# Side-chain changes at a nanobody–acetyltransferase interface

The starting design is a 126-residue nanobody that lays all three CDR loops against an acetyltransferase from Amylolactobacillus. All structures and binding effects described here are computed, and none is measured. Numbering runs sequentially along each chain, without an antibody scheme.

Target sequence: MNITWHIKPFNKLSTMELFGLVRLRIAVFVTEQQITEPELDDQDLESYHVFGTDETGRVVGVARFFFEDSKLLVGRVAVDQSLRHAHIGSRMLIAIEDYVREHNLAETIYLHAQLYIKDFYLSLGYEPIGDIFLEADIKHIMMAKKLN

Starting nanobody: QVQLQESGGGLVAAGGSLRLSCAASGNNFRPRRMGWYRQAPGKERELVASIFFAGLEIYADSVKGRFTISRDNAKNTVYLAMASLKPEDTAVYYCAANTRSRDYSDLYSPEGFDYWGQGTQVTVSS

Computed backbone of the complex, before any changes:
């Protein structure tokens, strides 16, 4: 499957790009996962938005990253439900890592991983830091990868 | 510890230009939003402009089209290019930054900023 990866700050997104990435986030986090916390928040204004498009221009993978307490955090990681067998999530994380390294944005990438997906991030070289915590009443663990 | 140091203030004639800069120092400091506030005597501190790490710019209506904010993330430095200066732009200009998320009920409010510089005086003569 041929996927084109885009990484753009909020103010450089076209209206159609914003619509596509938000539609996928809502499909995954609200419709599928039934998370009742507001999906869009002010972090979106501060973020680089990551999205992958298929050959038709449909958004099939999304994430965002921003700084919190001087750490680069990746969040809102979602892949189209019908395409989760196609390694889109791993390709997306690699694209983020390459971008962060190329632009010298940070030496370490952090994320709050939902606990059930921990092994996916482990397979990509992320390591758990600290204890399990709750976020939106879902168990999470902080994970980090040094990019050297 | 983290310090914000402004420079570039001074006295300028109406219609003139100045460029402010603010360098942030500190070990492993990566501010999310940096910005400029100003305070004239007897008035409250007000937003001039701010810029997020990813580049979104916010301007007060009174300075749109005349002022330009920019930042160099590698140097942790924010700049304010001020053109077409007016006497009402006379104020102390403060650099500000934050590292933690806030609920932004008002993007113009200084409430969300944790770090502040000492300020630099800008005086615009008529």
């Amino acid at each position: 499957m041929n996927i084109t990866w885009h990484i753009k700050p909020f103010n450089k997104l076209s209206t159609m790009e914003l619509f596509g990435l938000v539609r996928l986030r809502i499909a995954v986090f609200v419709t599928e996962q039934q998370i009742t916390e507001p999906e869009l928040d002010d972090q979106d204004l501060e973020s680089y938005h990551v999205f992958g498009t298929d050959e038709t221009g449909r958004v099939v993978g999304v994430a965002r990253f921003f700084f919190e307490d001087s750490k680069l955090l990746v969040g809102r990681v979602a892949v189209d439900q019908s395409l989760r067998h196609a390694h889109i999530g791993s390709r997306m994380l690699i694209a983020i890592e390459d971008y962060v390294r190329e632009h010298n944005l940070a030496e370490t990438i952090y994320l709050h991983a939902q606990l059930y997906i921990k092994d996916f991030y482990l397979s990509l070289g992320y390591e758990p830091i600290g204890d399990i915590f709750l976020e939106a009443d879902i168990k999470h663990i902080m994970m980090a990868k040094k990019l050297n | 510890q983290v310090q914000l140091q402004e420079s570039g203030g001074g006295l300028v004639a109406a219609g003139g230009s100045l460029r402010l800069s603010c360098a942030a120092s500190g070990n492993n400091f990566r501010p999310r939003r940096m910005g400029w506030y100003r305070q004239a005597p007897g008035k409250e501190r007000e937003l001039v402009a701010s810029i997020f790490f990813a580049g979104l710019e916010i301007y007060a209506d009174s300075v749109k089209g005349r002022f330009t904010i920019s930042r160099d993330n590698a140097k942790n430095t924010v700049y304010l290019a001020m053109a077409s200066l007016k006497p009402e732009d006379t104020a102390v200009y403060y650099c500000a930054a934050n590292t933690r998320s806030r609920d932004y009920s008002d993007l113009y409010s200084p409430e969300g900023f944790d770090y502040w510089g000492q300020g630099t005086q800008v005086t615009v003569s008529s």

In CDR1, Asn28 and Arg30 hydrogen-bond through their backbones to target Ser70, while Arg32 pairs with target Glu46 and Glu68. CDR2 rests Phe52 on target Glu46 and Phe53 on a hydrophobic patch of target Tyr48, Phe67 and Leu105. CDR3 meets the target's acidic Asp42, Glu68 and Asp69. Each variant is compared with its parent sequence, the best design so far.

## 1. Arg30→Lys + Arg32→Asn

Arg30 lies against target Phe67 and Ser70, and Arg32 forms salt bridges with target Glu46 and Glu68. Predicted binding is stronger, and this variant becomes the parent sequence. Lys30 adds a hydrogen bond to the target's Leu105 backbone, while Asn32 and binder Ser101 both bond to target Glu46. The salt bridges appear dispensable, although neither change can be credited alone.

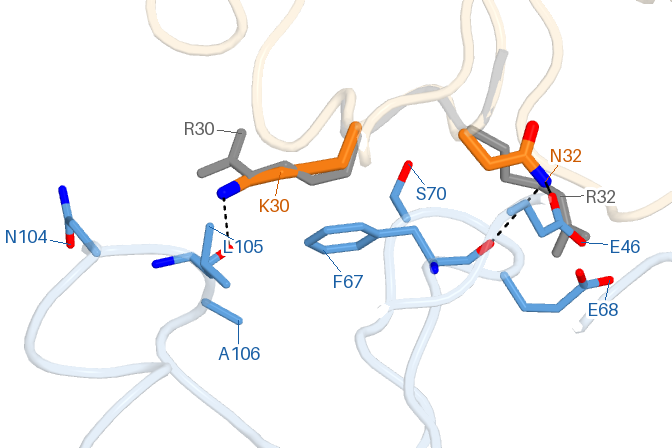
Arg30→Lys + Arg32→Asn near target Glu46, Phe67 and Leu105, with old side chains gray, new ones orange and target residues blue. Each close-up shows one of several predicted models, with close polar atoms joined by dashes; the text goes by what most predictions agree on, which may be fewer bonds.

## 2. Asn32→Tyr + Thr99→Gly

Asn32 hydrogen-bonds to target Glu46, and Thr99 pairs backbone to backbone with target Asp69. Predicted binding is much weaker. No reliable pose emerges; tyrosine may crowd the interface, or glycine may loosen CDR3.

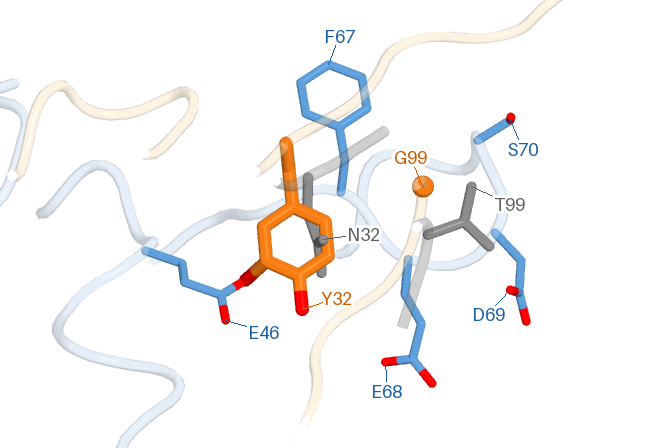
Asn32→Tyr + Thr99→Gly near target Glu46, Phe67 and Asp69.

## 3. Ala54→Glu + Arg102→Tyr

Ala54 sits against target Tyr48, while Arg102 only grazes target Asp42. The pair makes predicted binding far weaker, leaving the nanobody's placement uncertain. Adding an acid and removing a base plausibly suits this acidic surface poorly.

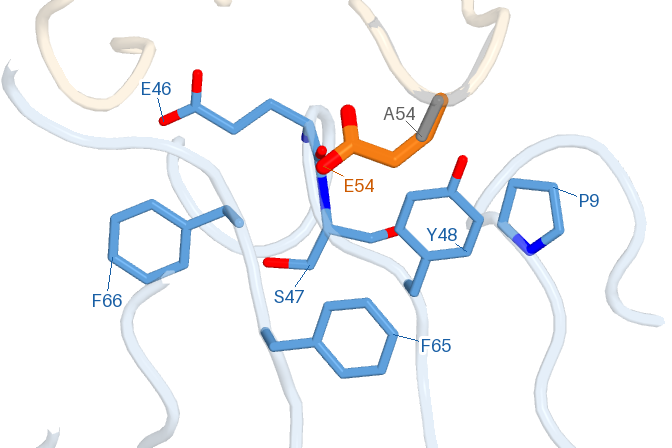
Ala54→Glu, overlaid on the parent's pose, near target Pro9, Glu46 and Tyr48.

## 4. Asn32→His

Histidine replaces the asparagine that bonds to target Glu46. Predicted binding becomes much weaker. Without a dependable pose, contacts cannot explain this, though a ring may fit less well than the small amide.

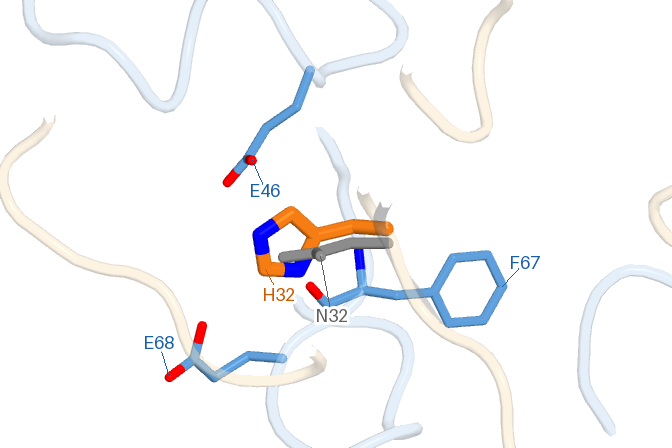
Asn32→His beside target Glu46, Phe67 and Glu68.

## 5. Thr99→Glu

Thr99 holds target Asp69 through a backbone hydrogen bond. With glutamate, predicted binding is far weaker. That bond survives, and Glu99 adds packing on target Asp69 and a bond to target Ser70. Repulsion from the target's acids probably outweighs these gains.

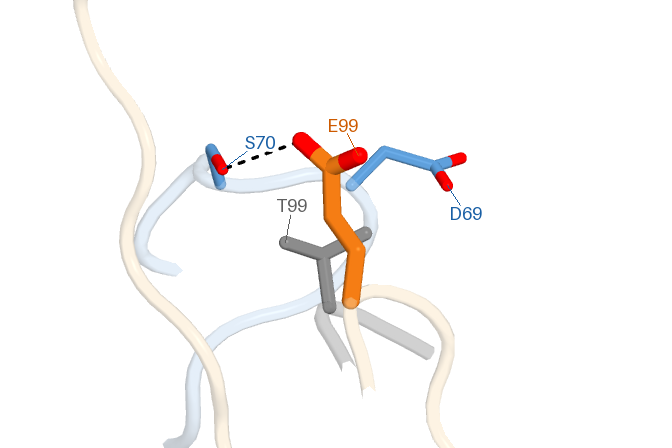
Thr99→Glu beside target Asp69 and Ser70.

## 6. Ser105→Asn

Binder Ser105, in CDR3, scarcely reaches target Asp42. Predicted binding is essentially unchanged, and the parent sequence stays. Asn105 finds no lasting contact, and binder Tyr104 loses its packing on target Asp42, which apparently contributes little.

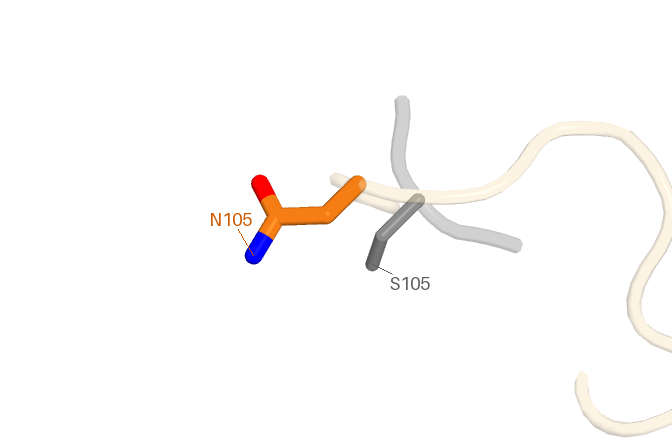
Ser105→Asn, with no target residue near enough to draw.

## 7. Phe53→Trp + Ala54→Met

Both CDR2 residues touch target Tyr48, and Phe53 also covers target Phe67 and Leu105. The result is much weaker predicted binding, with no trustworthy pose. The patch may lack room for one or both larger side chains.

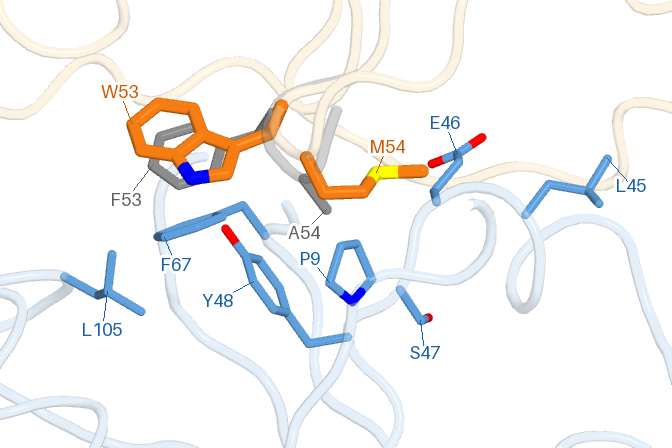
Phe53→Trp + Ala54→Met near target Tyr48, Phe67 and Leu105.

## 8. Phe53→Ala

This change removes the ring spanning target Tyr48, Phe67 and Leu105. Predicted binding is far weaker. Ala53 reaches only target Phe67, suggesting that coverage of the whole hydrophobic patch anchors the interface.

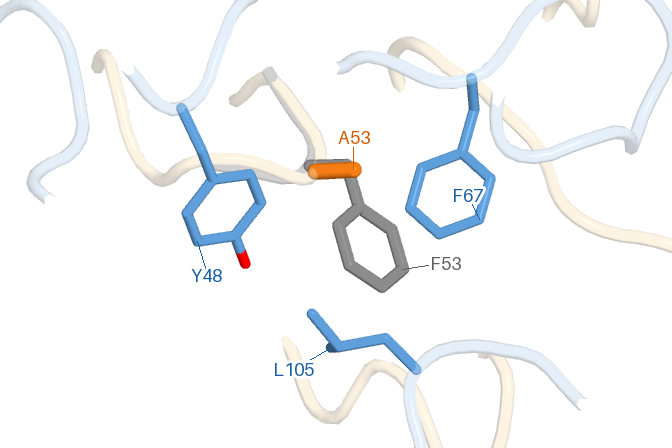
Phe53→Ala with target Tyr48, Phe67 and Leu105.

## 9. Phe29→Pro + Ala54→Ser

Phe29 in CDR1 brushes target Ser70, and Ala54 contacts target Tyr48. Together the changes give much weaker predicted binding and no settled pose. Proline might distort CDR1, or serine's hydroxyl might be unwelcome where a methyl group packs.

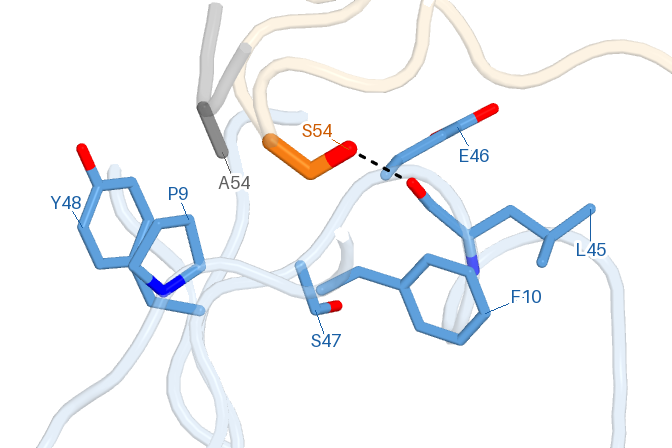
Ala54→Ser near target Glu46, Ser47 and Tyr48.

## 10. Asp103→Arg

Asp103 in CDR3 makes only marginal contact with target Asp42. Predicted binding is much stronger, and the change is carried forward. Arg103 forms salt bridges with target Glu37 and Asp41, lies along target Asp41 and Gln43, and pairs its backbone with that of target Asp42. Binder Tyr104 shifts from target Asp42 to Pro38 and Asp41. Reversing the charge likely turns repulsion into attraction, enough to offset the nearby positive charge of target Arg76.

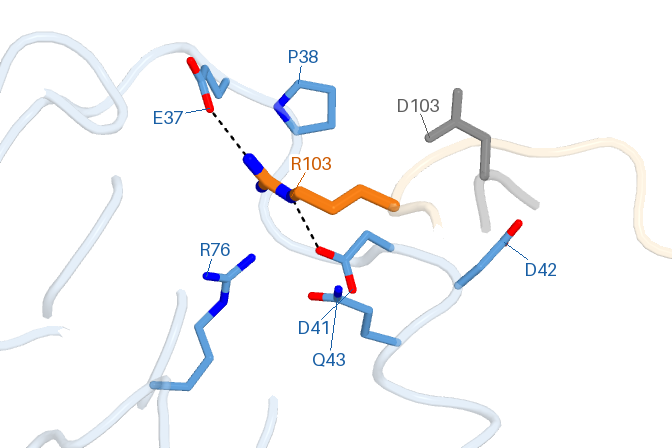
Asp103→Arg, with the old binder overlaid on the new pose, near target Glu37, Asp41, Asp42 and Arg76.

## 11. Gly55→Lys

The backbone of Gly55 in CDR2 hydrogen-bonds to target Asn11. Lysine makes predicted binding weaker. The bond persists, so the contacts offer no explanation; the loop may prefer glycine's conformational freedom.

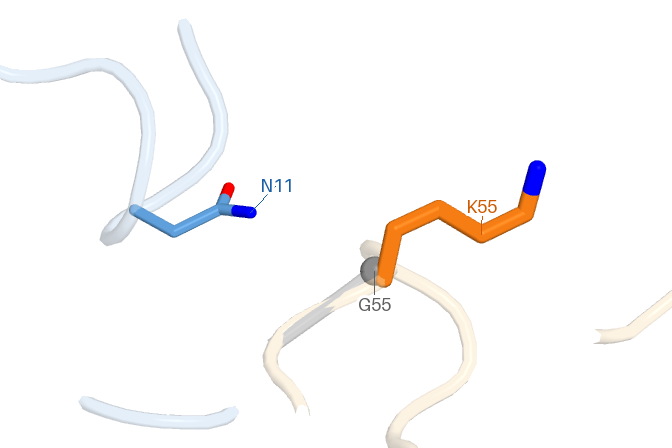
Gly55→Lys beside target Asn11.

## 12. Phe29→Ile + Leu56→Arg

Phe29 skims target Ser70, while Leu56 nestles against target Phe10, Asn11 and Leu45. Predicted binding is far weaker. Ile29 remains peripheral, and Arg56 keeps only target Leu45 of those partners while forming a salt bridge with target Glu46. Binder Asn32 and Ser101 lose their bonds to that glutamate, and Asn28 its bond to target Ser70. Arginine may be disrupting an existing network, although its effect is not isolated.

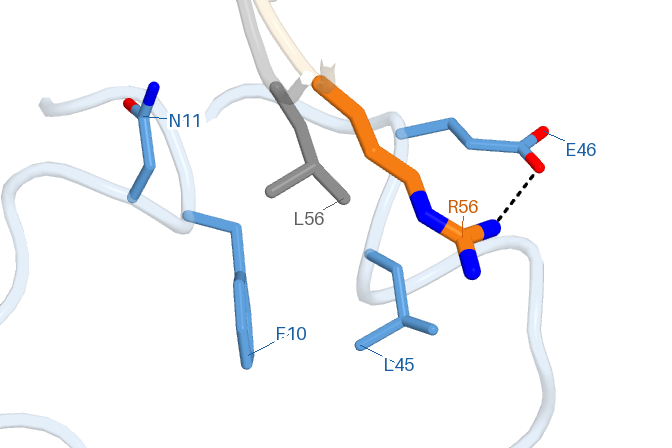
Leu56→Arg near target Phe10, Asn11, Leu45 and Glu46.

## 13. Asn32→His

This change recurs in the parent sequence carrying Arg103, where Asn32 bonds to target Glu46 and both touches and bonds to target Phe67. Predicted binding is weaker. His32 merely leans on target Glu46, suggesting that the small amide is better shaped for hydrogen bonding here.

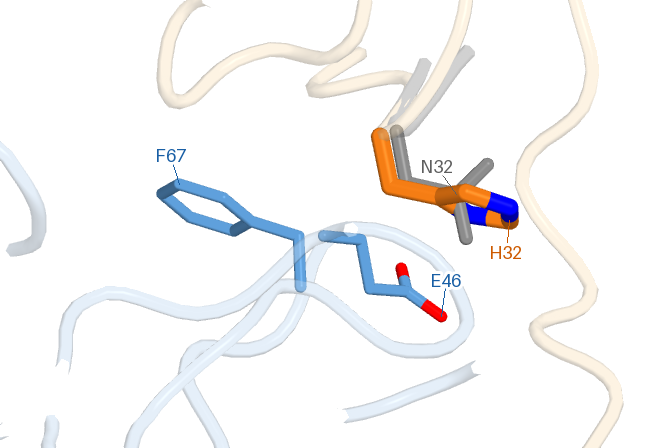
Asn32→His beside target Glu46 and Phe67.

## 14. Asn98→Ala + Ser105→Ala

In CDR3, Asn98 has no stable target contact, and Ser105 now bonds to target Asp42 through both backbone and side chain. Predicted binding is stronger, so both changes enter the parent sequence. Ala98 still has no steady partner, Ala105 keeps only the backbone bond, and binder Tyr104 loses its bond to target Pro38. These contacts do not explain the gain, which might reflect a more favorable loop shape.

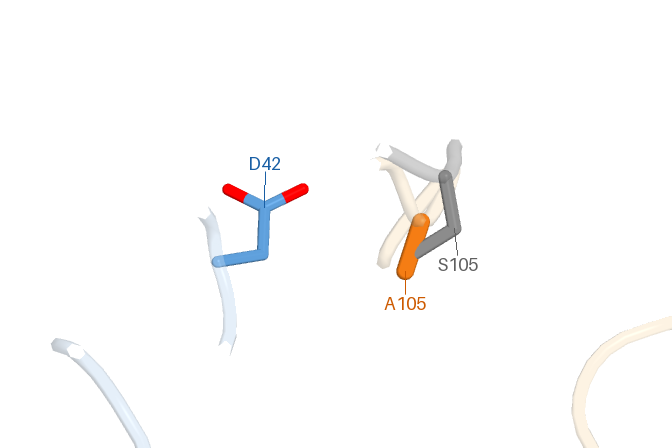
Ser105→Ala beside target Asp42.

## 15. Tyr104→Arg

Binder Tyr104 rests on target Pro38. Predicted binding stays about level, and the change is not kept. Arg104 hardly reaches target Pro38 and Asp42, so the aromatic packing seems inessential.

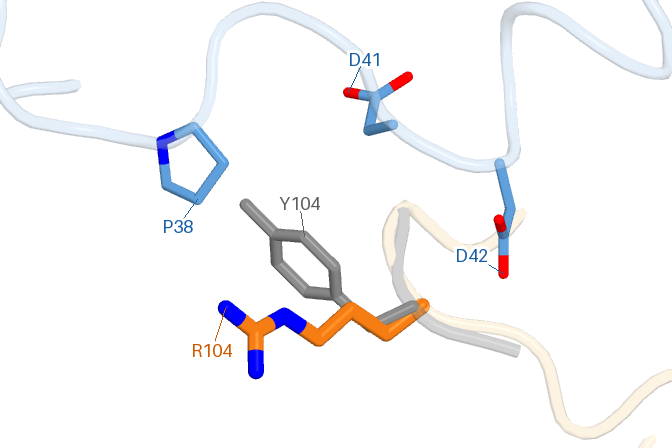
Tyr104→Arg near target Pro38, Asp41 and Asp42.

## 16. Gly55→Ser + Ser101→Phe

Gly55 bonds to target Asn11, while Ser101 bonds to target Gln43, Glu46 and Glu68 and touches Phe66. Predicted binding turns much weaker. Both positions keep their backbone bonds, but Phe101 lies on target Asp42 without serine's side-chain bonds, and binder Arg103 loses its backbone pairing there. The ring probably disturbs a compact polar site.

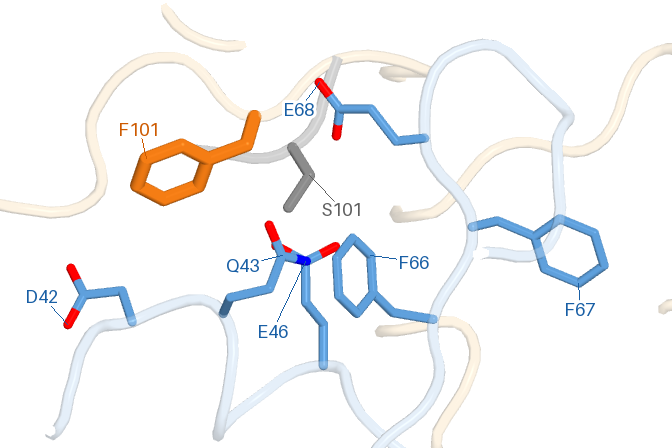
Ser101→Phe among target Asp42, Gln43, Glu46, Phe66 and Glu68.

## 17. Gly55→Ser + Thr99→Tyr

Gly55 and Thr99 make backbone bonds to target Asn11 and Asp69, respectively. For this variant, predicted binding is weaker. Both bonds remain, Ser55 adds a side-chain bond to target Asn11, and Tyr99 packs against target Asp69, leaving the loss unexplained by contacts. Because variant 16 shares Ser55 and fares worse, Phe101 is the likely source of that extra penalty.

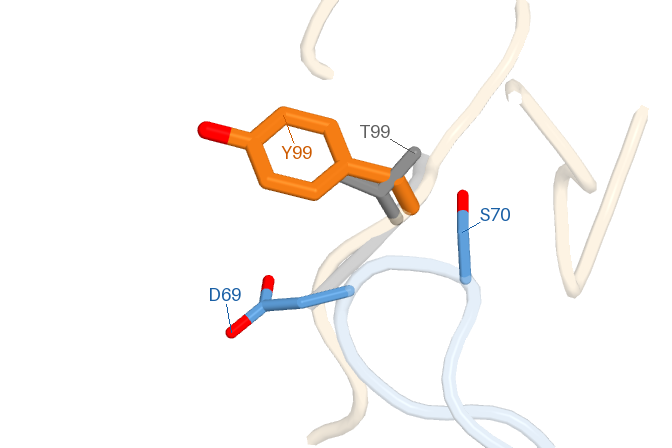
Thr99→Tyr beside target Asp69 and Ser70.

## The final design and the target's preferences

The best design is variant 14, carrying Arg30→Lys + Arg32→Asn + Asn98→Ala + Asp103→Arg + Ser105→Ala. Its predicted binding is much stronger than that of the starting design, and its interface is modelled with confidence.

Final nanobody: QVQLQESGGGLVAAGGSLRLSCAASGNNFKPNRMGWYRQAPGKERELVASIFFAGLEIYADSVKGRFTISRDNAKNTVYLAMASLKPEDTAVYYCAAATRSRRYADLYSPEGFDYWGQGTQVTVSS

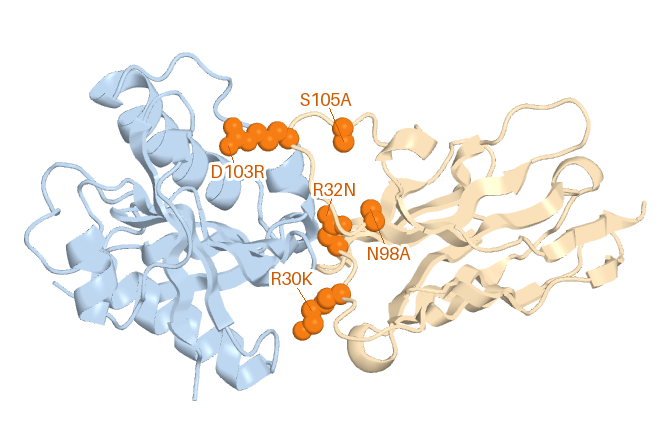
The final complex, with the target pale blue, the binder pale orange and side chains that differ from the start as orange spheres.

The predictions favor a hydrophobic anchor in CDR2 combined with a well-placed positive charge in CDR3. Binder Phe53 covers target Tyr48, Phe67 and Leu105, supported by a small Ala54, Gly55 and a nonpolar Leu56, while Arg103 engages the target's acidic stretch from Glu37 to Asp42. Small polar side chains at binder positions 32 and 101 suit target Glu46. Binder Lys30, Ala98 and Ala105 are favored only on the evidence of paired changes, and position 104 accepts tyrosine or arginine.

The predictions disfavor glutamate at binder position 99, histidine at 32 and loss of the ring at 53; paired changes also caution against extra bulk at 53, 54 and 101. Positive charge does not help everywhere on this acidic surface, and added contacts alone do not ensure stronger predicted binding.